Refining a nanobody against a GTA-gp10 family protein

Our target was a GTA-gp10 family protein from Alphaproteobacteria, with this sequence: MARQISGEVSLKVGRQVRRLRLEIGGILDLEDHFDMGLVPLLTTRLPECRLGDLAALLVAMTGGAPADEGARRTAAADIHEAGIATAAKAIARCLELTFSGSECSPVVEESVGKKPVRGRRAPSHPT

The starting binder was this 113-residue nanobody: QVQLQESGGGLVQAGGSLRLSCAASGNTFSNSLMGWYRQAPGKEREFVAAIFRNGFTNYADSVKGRFTISRDNAKNTVYLQMNSLKPEDTAVYYCASIPSLYWGQGTQVTVSS

The two are predicted to dock like this:
């Protein structure tokens, strides 16, 4: 596991180190690129482990625009050089840190929509 | 290294209920997004439900209102309460850690009409 620096994950690509961090802007760019919300992306798309999807995630995590085909091709090459399993683990860890830093209200819509949907109550917290 | 173990599957008549459990080993696992997926014979594995560490949940349309996902972070366990079961819910149910994509071995749920 790469050493953490305040929400960052390191990915070794040859002799280079890429620093992965997913900020709000990156999340919005990913939703635009995939034409789906972050939750469906994580739950239905990501489990398919498509190289193109991993590349788009890596682009967003390194400050690029996932819609940029050139950036995605470069990211795919980086993933191949680092090893797909290694890169996927780093990307997954970066997503986990992003969720751990979330302070979303527990009473939120389950999907993107205009009407609230009651979920489970907020945790009284923390444990 | 994370290991997932599902339990609670079985045979049940339509309209019945079952509660699945997924025990996870690994301390860092309790912070993961957890999900349930299912695979019926001859079909692709499909998403059922997910729960975030903060309690936010998401469900497939086909189970919304009938299934409830919950988690107990102190026990590293995720549950799937399945009510109003239909024959179409017959499948092997898998627990998963997302996005790390660790999978359990599955538990069979069979709903007879």
């Amino acid at each position: 596991m790469a050493r953490q620096i305040s929400g960052e994950v390191s990915l070794k690509v040859g002799r280079q180190v890429r620093r992965l961090r997913l900020e709000i802007g990156g999340i919005l760019d990913l939703e635009d690129h995939f034409d789906m919300g972050l939750v469906p992306l994580l739950t239905t798309r990501l489990p398919e482990c498509r190289l193109g999807d991993l590349a788009a995630l890596l682009v967003a995590m390194t400050g690029g625009a996932p819609a940029d085909e050139g950036a995605r091709r470069t990211a795919a090459a980086d993933i191949h050089e680092a090893g797909i399993a290694t890169a996927a683990k780093a990307i997954a860890r970066c997503l986990e840190l992003t969720f751990s830093g979330s302070e979303c209200s527990p009473v939120v819509e389950e999907s993107v929509g205009k009407k609230p949907v009651r979920g489970r109550r907020a945790p009284s917290h923390p444990t | 290294q994370v290991q997932l173990q599902e339990s609670g599957g079985g045979l049940v008549q339509a309209g019945g209920s079952l509660r699945l459990s997924c025990a996870a080993s690994g301390n860092t696992f309790s912070n993961s997004l957890m999900g349930w997926y299912r695979q019926a014979p001859g079909k692709e594995r499909e998403f059922v439900a997910a729960i975030f560490r903060n309690g936010f949940t998401n469900y497939a349309d086909s189970v919304k209102g009938r299934f409830t996902i919950s988690r107990d972070n102190a026990k590293n366990t995720v549950y799937l309460q399945m009510n109003s079961l239909k024959p179409e819910d017959t499948a092997v149910y898998y627990c998963a850690s997302i996005p790390s994509l660790y999978w359990g071995q599955g538990t069979q749920v069979t709903v007879s009409s």

The site was mainly helical, with exposed hydrophobic side chains. In the binder's CDR1, Leu33 lay against target Leu42. In CDR2, Phe52 met target Val39 and Phe99, and Asn58 also met Val39. In CDR3, Pro99 rested on target Ala92, Leu95 and Glu96, and Leu101 on target Pro47. The framework's Tyr37, Phe47 and Trp103 together covered target Thr43, Thr44 and Pro47.

Every structure and outcome here was a computed prediction, untested by experiment. Residues were numbered sequentially along each chain, without an antibody scheme. Each step made swaps in the best design so far, the incumbent, and was judged against it.

Step one made F52Y and N58L, and predicted affinity fell sharply. Both binder positions had touched target Val39, and Phe52 also touched target Phe99. A new hydroxyl may have suited those nonpolar neighbours poorly, but the variant could not be placed reliably on the target, so the cause stayed unknown.

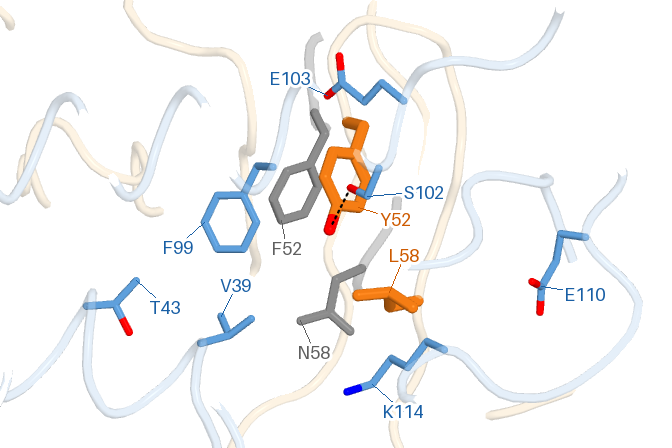
F52Y and N58L are shown with target residues including Val39 and Phe99, with old side chains gray, new ones orange and the target blue. In every panel, a dashed line is a polar contact in that particular model; the text counts only contacts that most of the models share.

Following N54S and P99L in step two, the modelled complex was far more stable. Binder position 54 only grazed the target before and after. Leu99 kept proline's contact with target Glu96 but gave up Ala92 and Leu95, while the binder shifted and its Leu101 gained target Ala88 and Ala92. Removing a rigid proline may have let CDR3 settle better, though neither swap was tested alone. Both were carried forward.

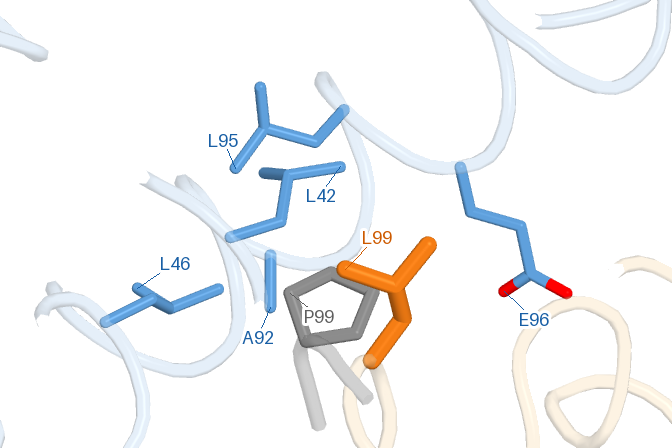
P99L is shown with target Leu42, Leu46, Ala92, Leu95 and Glu96.

Step three's variant, S32I with L101P, was predicted to lose a great deal of affinity. Binder Ile32 reached target Ala92 and Arg93 but lacked serine's hydrogen bond to Glu96. Binder Leu101 had nestled among target Leu46, Cys49, Ala88 and Ala92, whereas proline only brushed Cys49. The binder moved, and fresh hydrophobic contacts by its Leu99 apparently did not compensate.

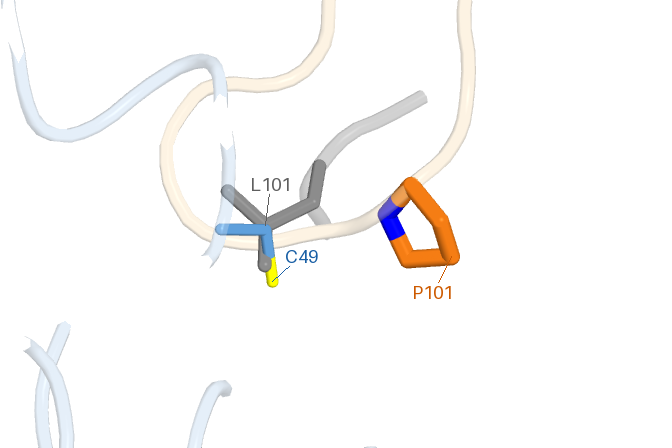
L101P is shown with target Cys49, the old binder superimposed on the new pose.

Following A50Y, F56G and S100A in step four, the complex showed impaired binding in the model. Binder Tyr50 leaned on target Leu42 and Thr43, where alanine had hardly reached. Gly56 lost target Ser105, and position 100 stayed peripheral. The binder shifted, taking its Phe52 and Asn58 off target Val39, so the larger tyrosine may have made contacts at the expense of existing ones.

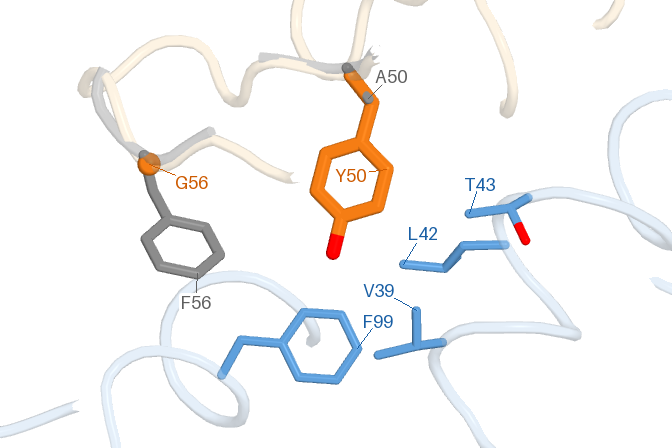
A50Y and F56G are shown with target Val39, Leu42, Thr43 and Phe99, the old binder superimposed on the new pose.

In step five, N31T, S54N and L99P made predicted binding much weaker. Binder positions 31 and 54 lost only glancing contacts. The restored proline returned to target Ala92 and Leu95, while binder Leu101 left target Ala88 and Ala92 for Pro47. This mirrored step two, suggesting that residue 99 helped position residue 101, although position 54 had again changed with it.

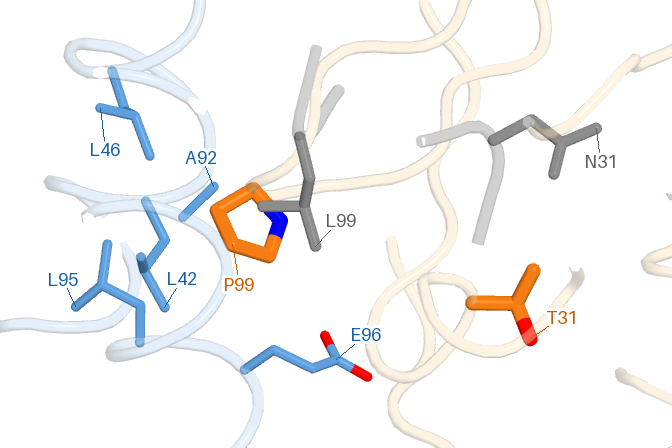
L99P and N31T are shown with target residues including Ala92, Leu95 and Glu96.

Under F52L and I98M, in step six, the interface was expected to become far weaker. Binder Phe52 had bridged target Val39 and Phe99, while Ile98 had skimmed target Leu42, Thr43, Leu46 and Pro47. No trustworthy arrangement emerged for the variant, so contacts could not tell us which swap mattered.

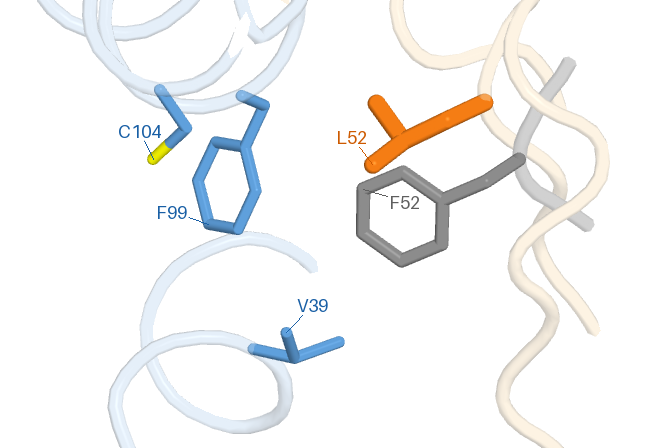
F52L is shown with target Val39, Phe99 and Cys104.

Step seven brought S30T and L99R, and computed affinity dropped far below the incumbent's. Binder position 30 lost its hydrogen bond to target Glu96. Arg99 formed a salt bridge with that glutamate, but also sat close to the positively charged target Arg93, and binder Leu101 lost target Leu46 and Cys49. Repulsion and lost contacts plausibly outweighed the new ion pair.

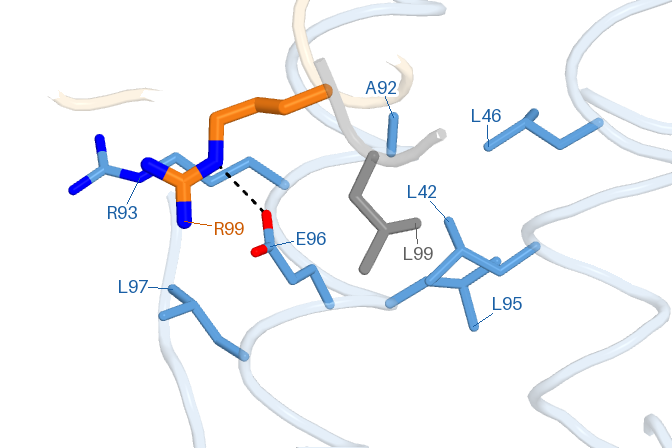
L99R is shown with target residues including Leu46, Arg93 and Glu96.

After F29K and L101T in step eight, the predicted complex was less stable. Binder Phe29 had lain against target Arg93, whereas lysine found no lasting partner. Thr101 kept just a light touch on target Cys49, probably being too short and polar for the hydrophobic patch that leucine had covered.

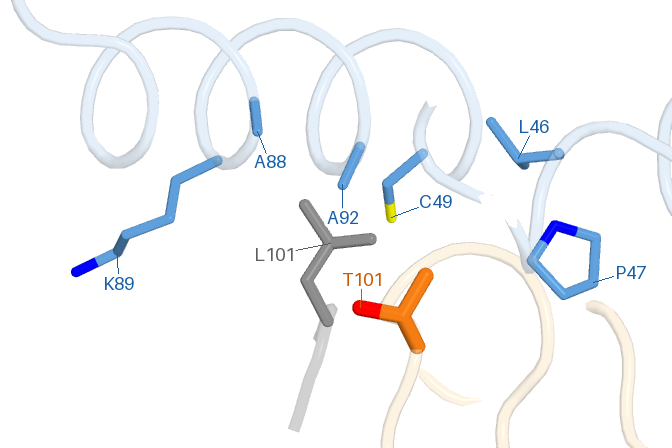
L101T is shown with target residues including Leu46, Cys49, Ala88 and Ala92.

The N31L and L33R variant of step nine was expected to lose affinity heavily. Binder Asn31 had only grazed target Glu96, but Leu33 had sat against target Leu42. Burying a charge there would probably be costly, although the variant gave no dependable structure in which to check.

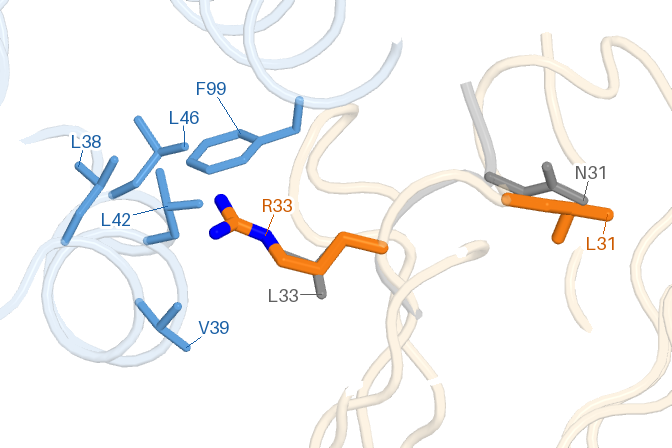
L33R and N31L are superimposed on the earlier pose, with target residues including Val39, Leu42 and Phe99.

Following F56M and L99M in step ten, the modelled complex showed severely impaired binding. Binder position 56 lost target Ser105, while Met99 kept target Glu96 and added Leu42 and Leu95. These contacts did not explain so large a loss, though ordering two flexible methionines may have carried a cost.

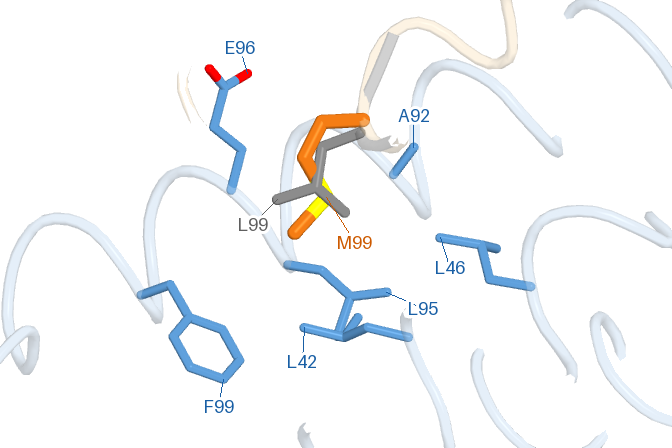
L99M is shown with target residues including Leu42, Leu95 and Glu96.

In step eleven, F52Y and N58W made computed binding weaker. The binder shifted, and its Trp58 covered target Pro40 as well as Val39. Tyr52 held Val39 but lost target Phe99. Tyrosine at 52 had now fared poorly alongside two different swaps, but both had also removed Asn58, so either position could have been responsible.

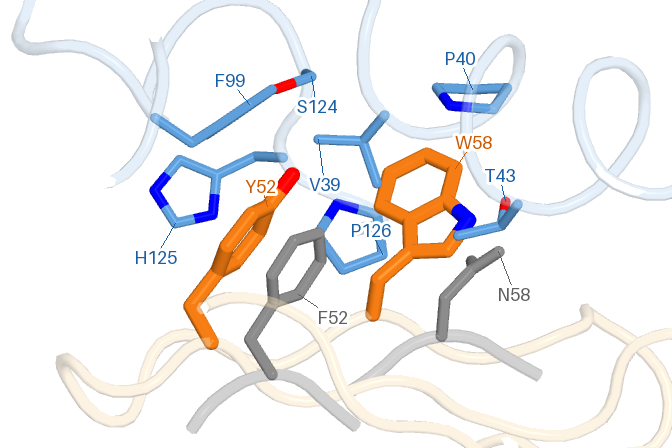
N58W and F52Y are shown with target residues including Val39, Pro40 and Phe99.

Under step twelve's F52L, F56S and L101G, the predicted interface became weaker. Binder Leu52 kept target Phe99 without Val39, and Ser56 left target Ser105. Gly101, having no side chain, vacated leucine's patch entirely. The binder repositioned, gaining contacts through its Ile98 and Leu99 but losing framework packing against target Thr43 and Pro47. Residue 101 may have been anchoring its surroundings too.

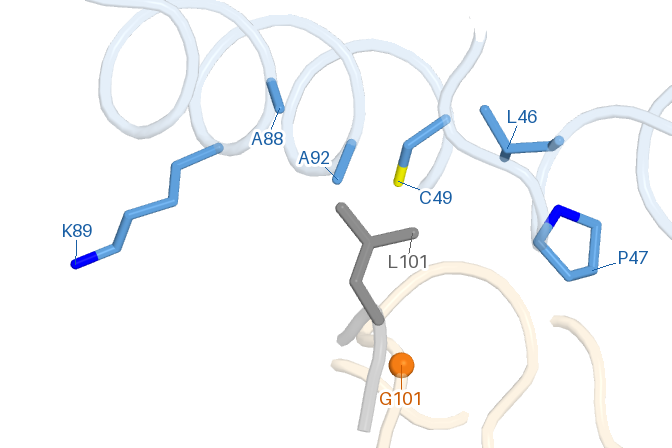
L101G is shown with target residues including Leu46, Cys49, Ala88 and Ala92.

Step thirteen made N31D and F56S, and predicted affinity increased over the incumbent's. Binder Asn31 had brushed target Glu96 and Phe56 had rested on target Ser105, yet neither replacement held a persistent contact. The contacts therefore left the gain unexplained, though small polar residues generally suit exposed positions. Both swaps joined the incumbent.

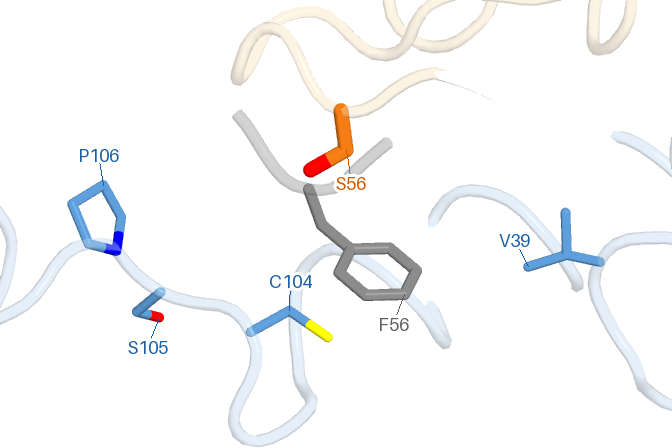
F56S is shown with target Val39, Cys104, Ser105 and Pro106.

Following S30K, A50Q and S100E in step fourteen, the computed complex was much less stable. Binder Ser30 had hydrogen-bonded to target Glu96, Ala50 had just reached target Thr43, and Ser100 had no regular partner. A lost hydrogen bond or crowding at 50 could have contributed, but the variant's placement was too uncertain to say.

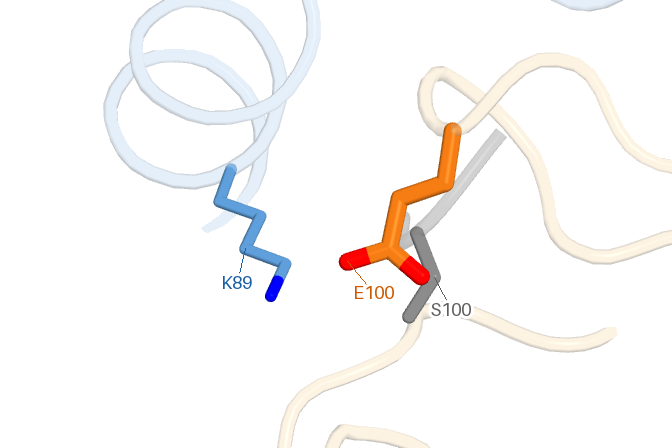
S100E is shown with target Lys89.

Step fifteen's variant, with F52Y, I98M and L99M, was predicted to lose much of its affinity. Binder Phe52 had contacted target Val39 and Phe99, Leu99 had met target Leu42 and Glu96, and Ile98 had touched only lightly. No convincing bound structure remained. Each swap had appeared in an earlier losing combination, but none had been isolated.

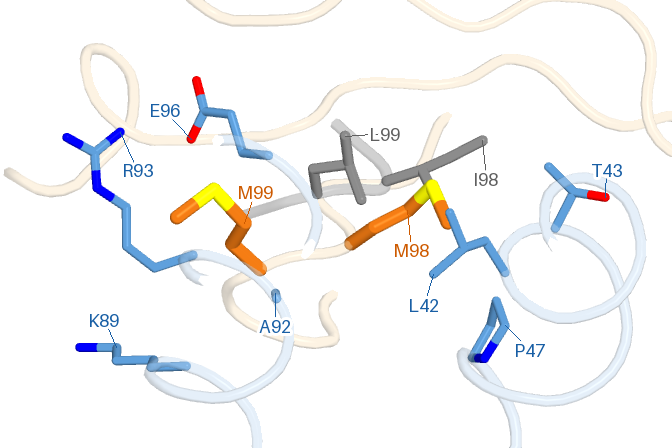
L99M and I98M are shown with target residues including Leu42, Thr43 and Glu96.

After S32F, S100K and L101R in step sixteen, the complex showed greatly impaired binding in the prediction. Binder Phe32 spread across target Glu96, Phe99 and Glu103, but the binder moved and the hydrogen bonds from its positions 30 and 32 to Glu96 disappeared. Position 100 remained unengaged. Arg101 retained only target Cys49, as one might expect of a charged group on a nonpolar patch.

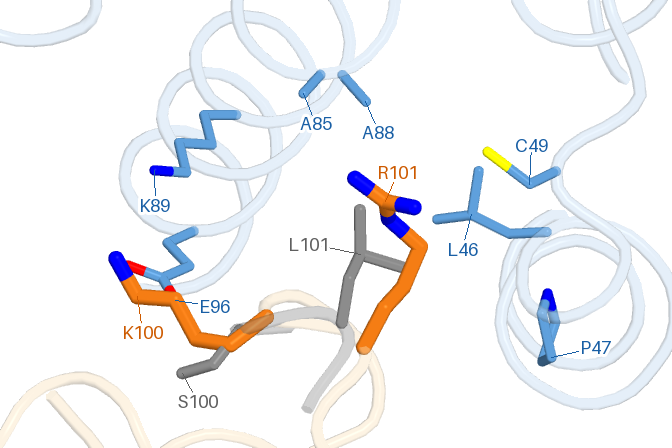
L101R and S100K are shown with target residues including Leu46, Cys49, Ala88 and Lys89.

In step seventeen, S32A, F52L and L101W made predicted binding stronger. Binder Trp101 kept all of leucine's partners, added target Pro47 and hydrogen-bonded to the backbone of target Leu46. Its indole offered both a broad nonpolar face and an NH donor, a likely but unisolated source of the gain. Binder Leu99 also gained target Leu95. In exchange, Ala32 touched target Glu96 without a hydrogen bond, Leu52 kept target Phe99 but lost Val39, and binder Tyr37 lost its packing against target Thr43. All three swaps were kept.

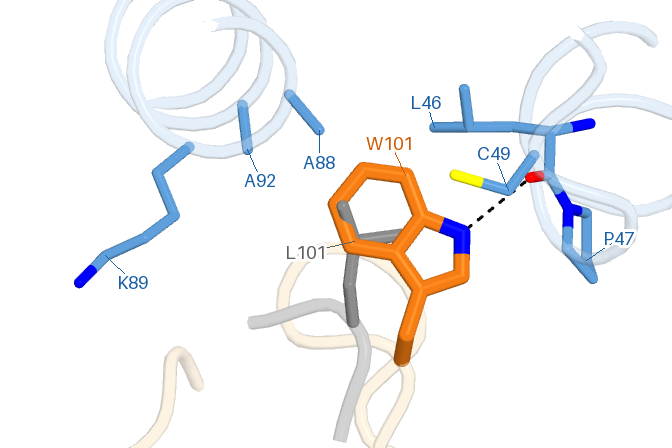
L101W is shown with target Leu46, Pro47, Cys49, Ala88, Lys89 and Ala92.

Under T57Q and W101V, in step eighteen, the modelled interface became far weaker. Binder position 57 made no lasting contact in either form. Val101 held target Pro47 and Cys49 but lost Leu46, Ala88, Ala92 and the backbone hydrogen bond. The binder shifted, and its Phe47 left target Thr44. Valine was presumably too small to span the patch, despite being hydrophobic.

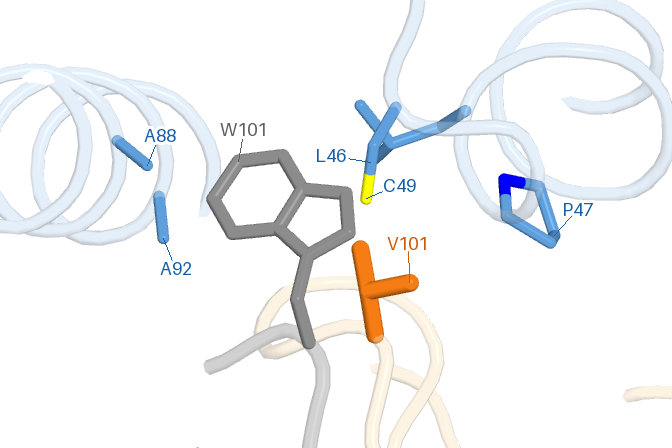
W101V is shown with target Leu46, Pro47, Cys49, Ala88 and Ala92.

The best design overall came from step seventeen. It carried N31D, S32A, F52L, N54S, F56S, P99L and L101W, and was predicted to bind far better than the start, with a confidently modelled interface.

Its sequence was: QVQLQESGGGLVQAGGSLRLSCAASGNTFSDALMGWYRQAPGKEREFVAAILRSGSTNYADSVKGRFTISRDNAKNTVYLQMNSLKPEDTAVYYCASILSWYWGQGTQVTVSS

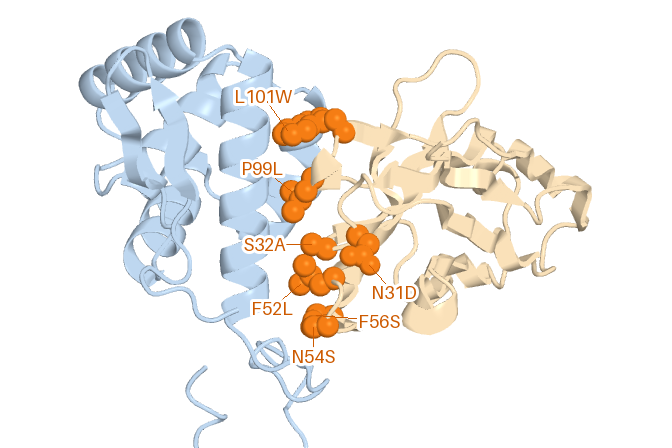
The whole final complex is shown with the target pale blue, the binder pale orange and side chains that differ from the start as orange spheres.

So what did this target want from a binder? The predictions favored a large hydrophobic side chain at binder position 101, best of all tryptophan, spanning target Leu46, Pro47, Cys49, Ala88 and Ala92 while donating a hydrogen bond to the backbone. They favored leucine at 99, against target Leu95 and Glu96. Around these, the best design kept Leu33 on target Leu42, a nonpolar residue at 52 on target Phe99, Asn58 on target Val39, and the framework aromatics Tyr37, Phe47 and Trp103 along target Thr43, Thr44 and Pro47. Small residues suited position 32, and small polar ones suited 31, 54 and 56.

Because swaps always came in groups, each preference was an inference. With that caution, the predictions favored avoiding small, polar or charged residues or proline at 101, proline, arginine or methionine at 99, methionine at 98, tyrosine at 52, arginine at 33, and bulk at 32 or 50. Extra contacts elsewhere never made up the difference in a variant whose residue 101 had withdrawn from its hydrophobic patch.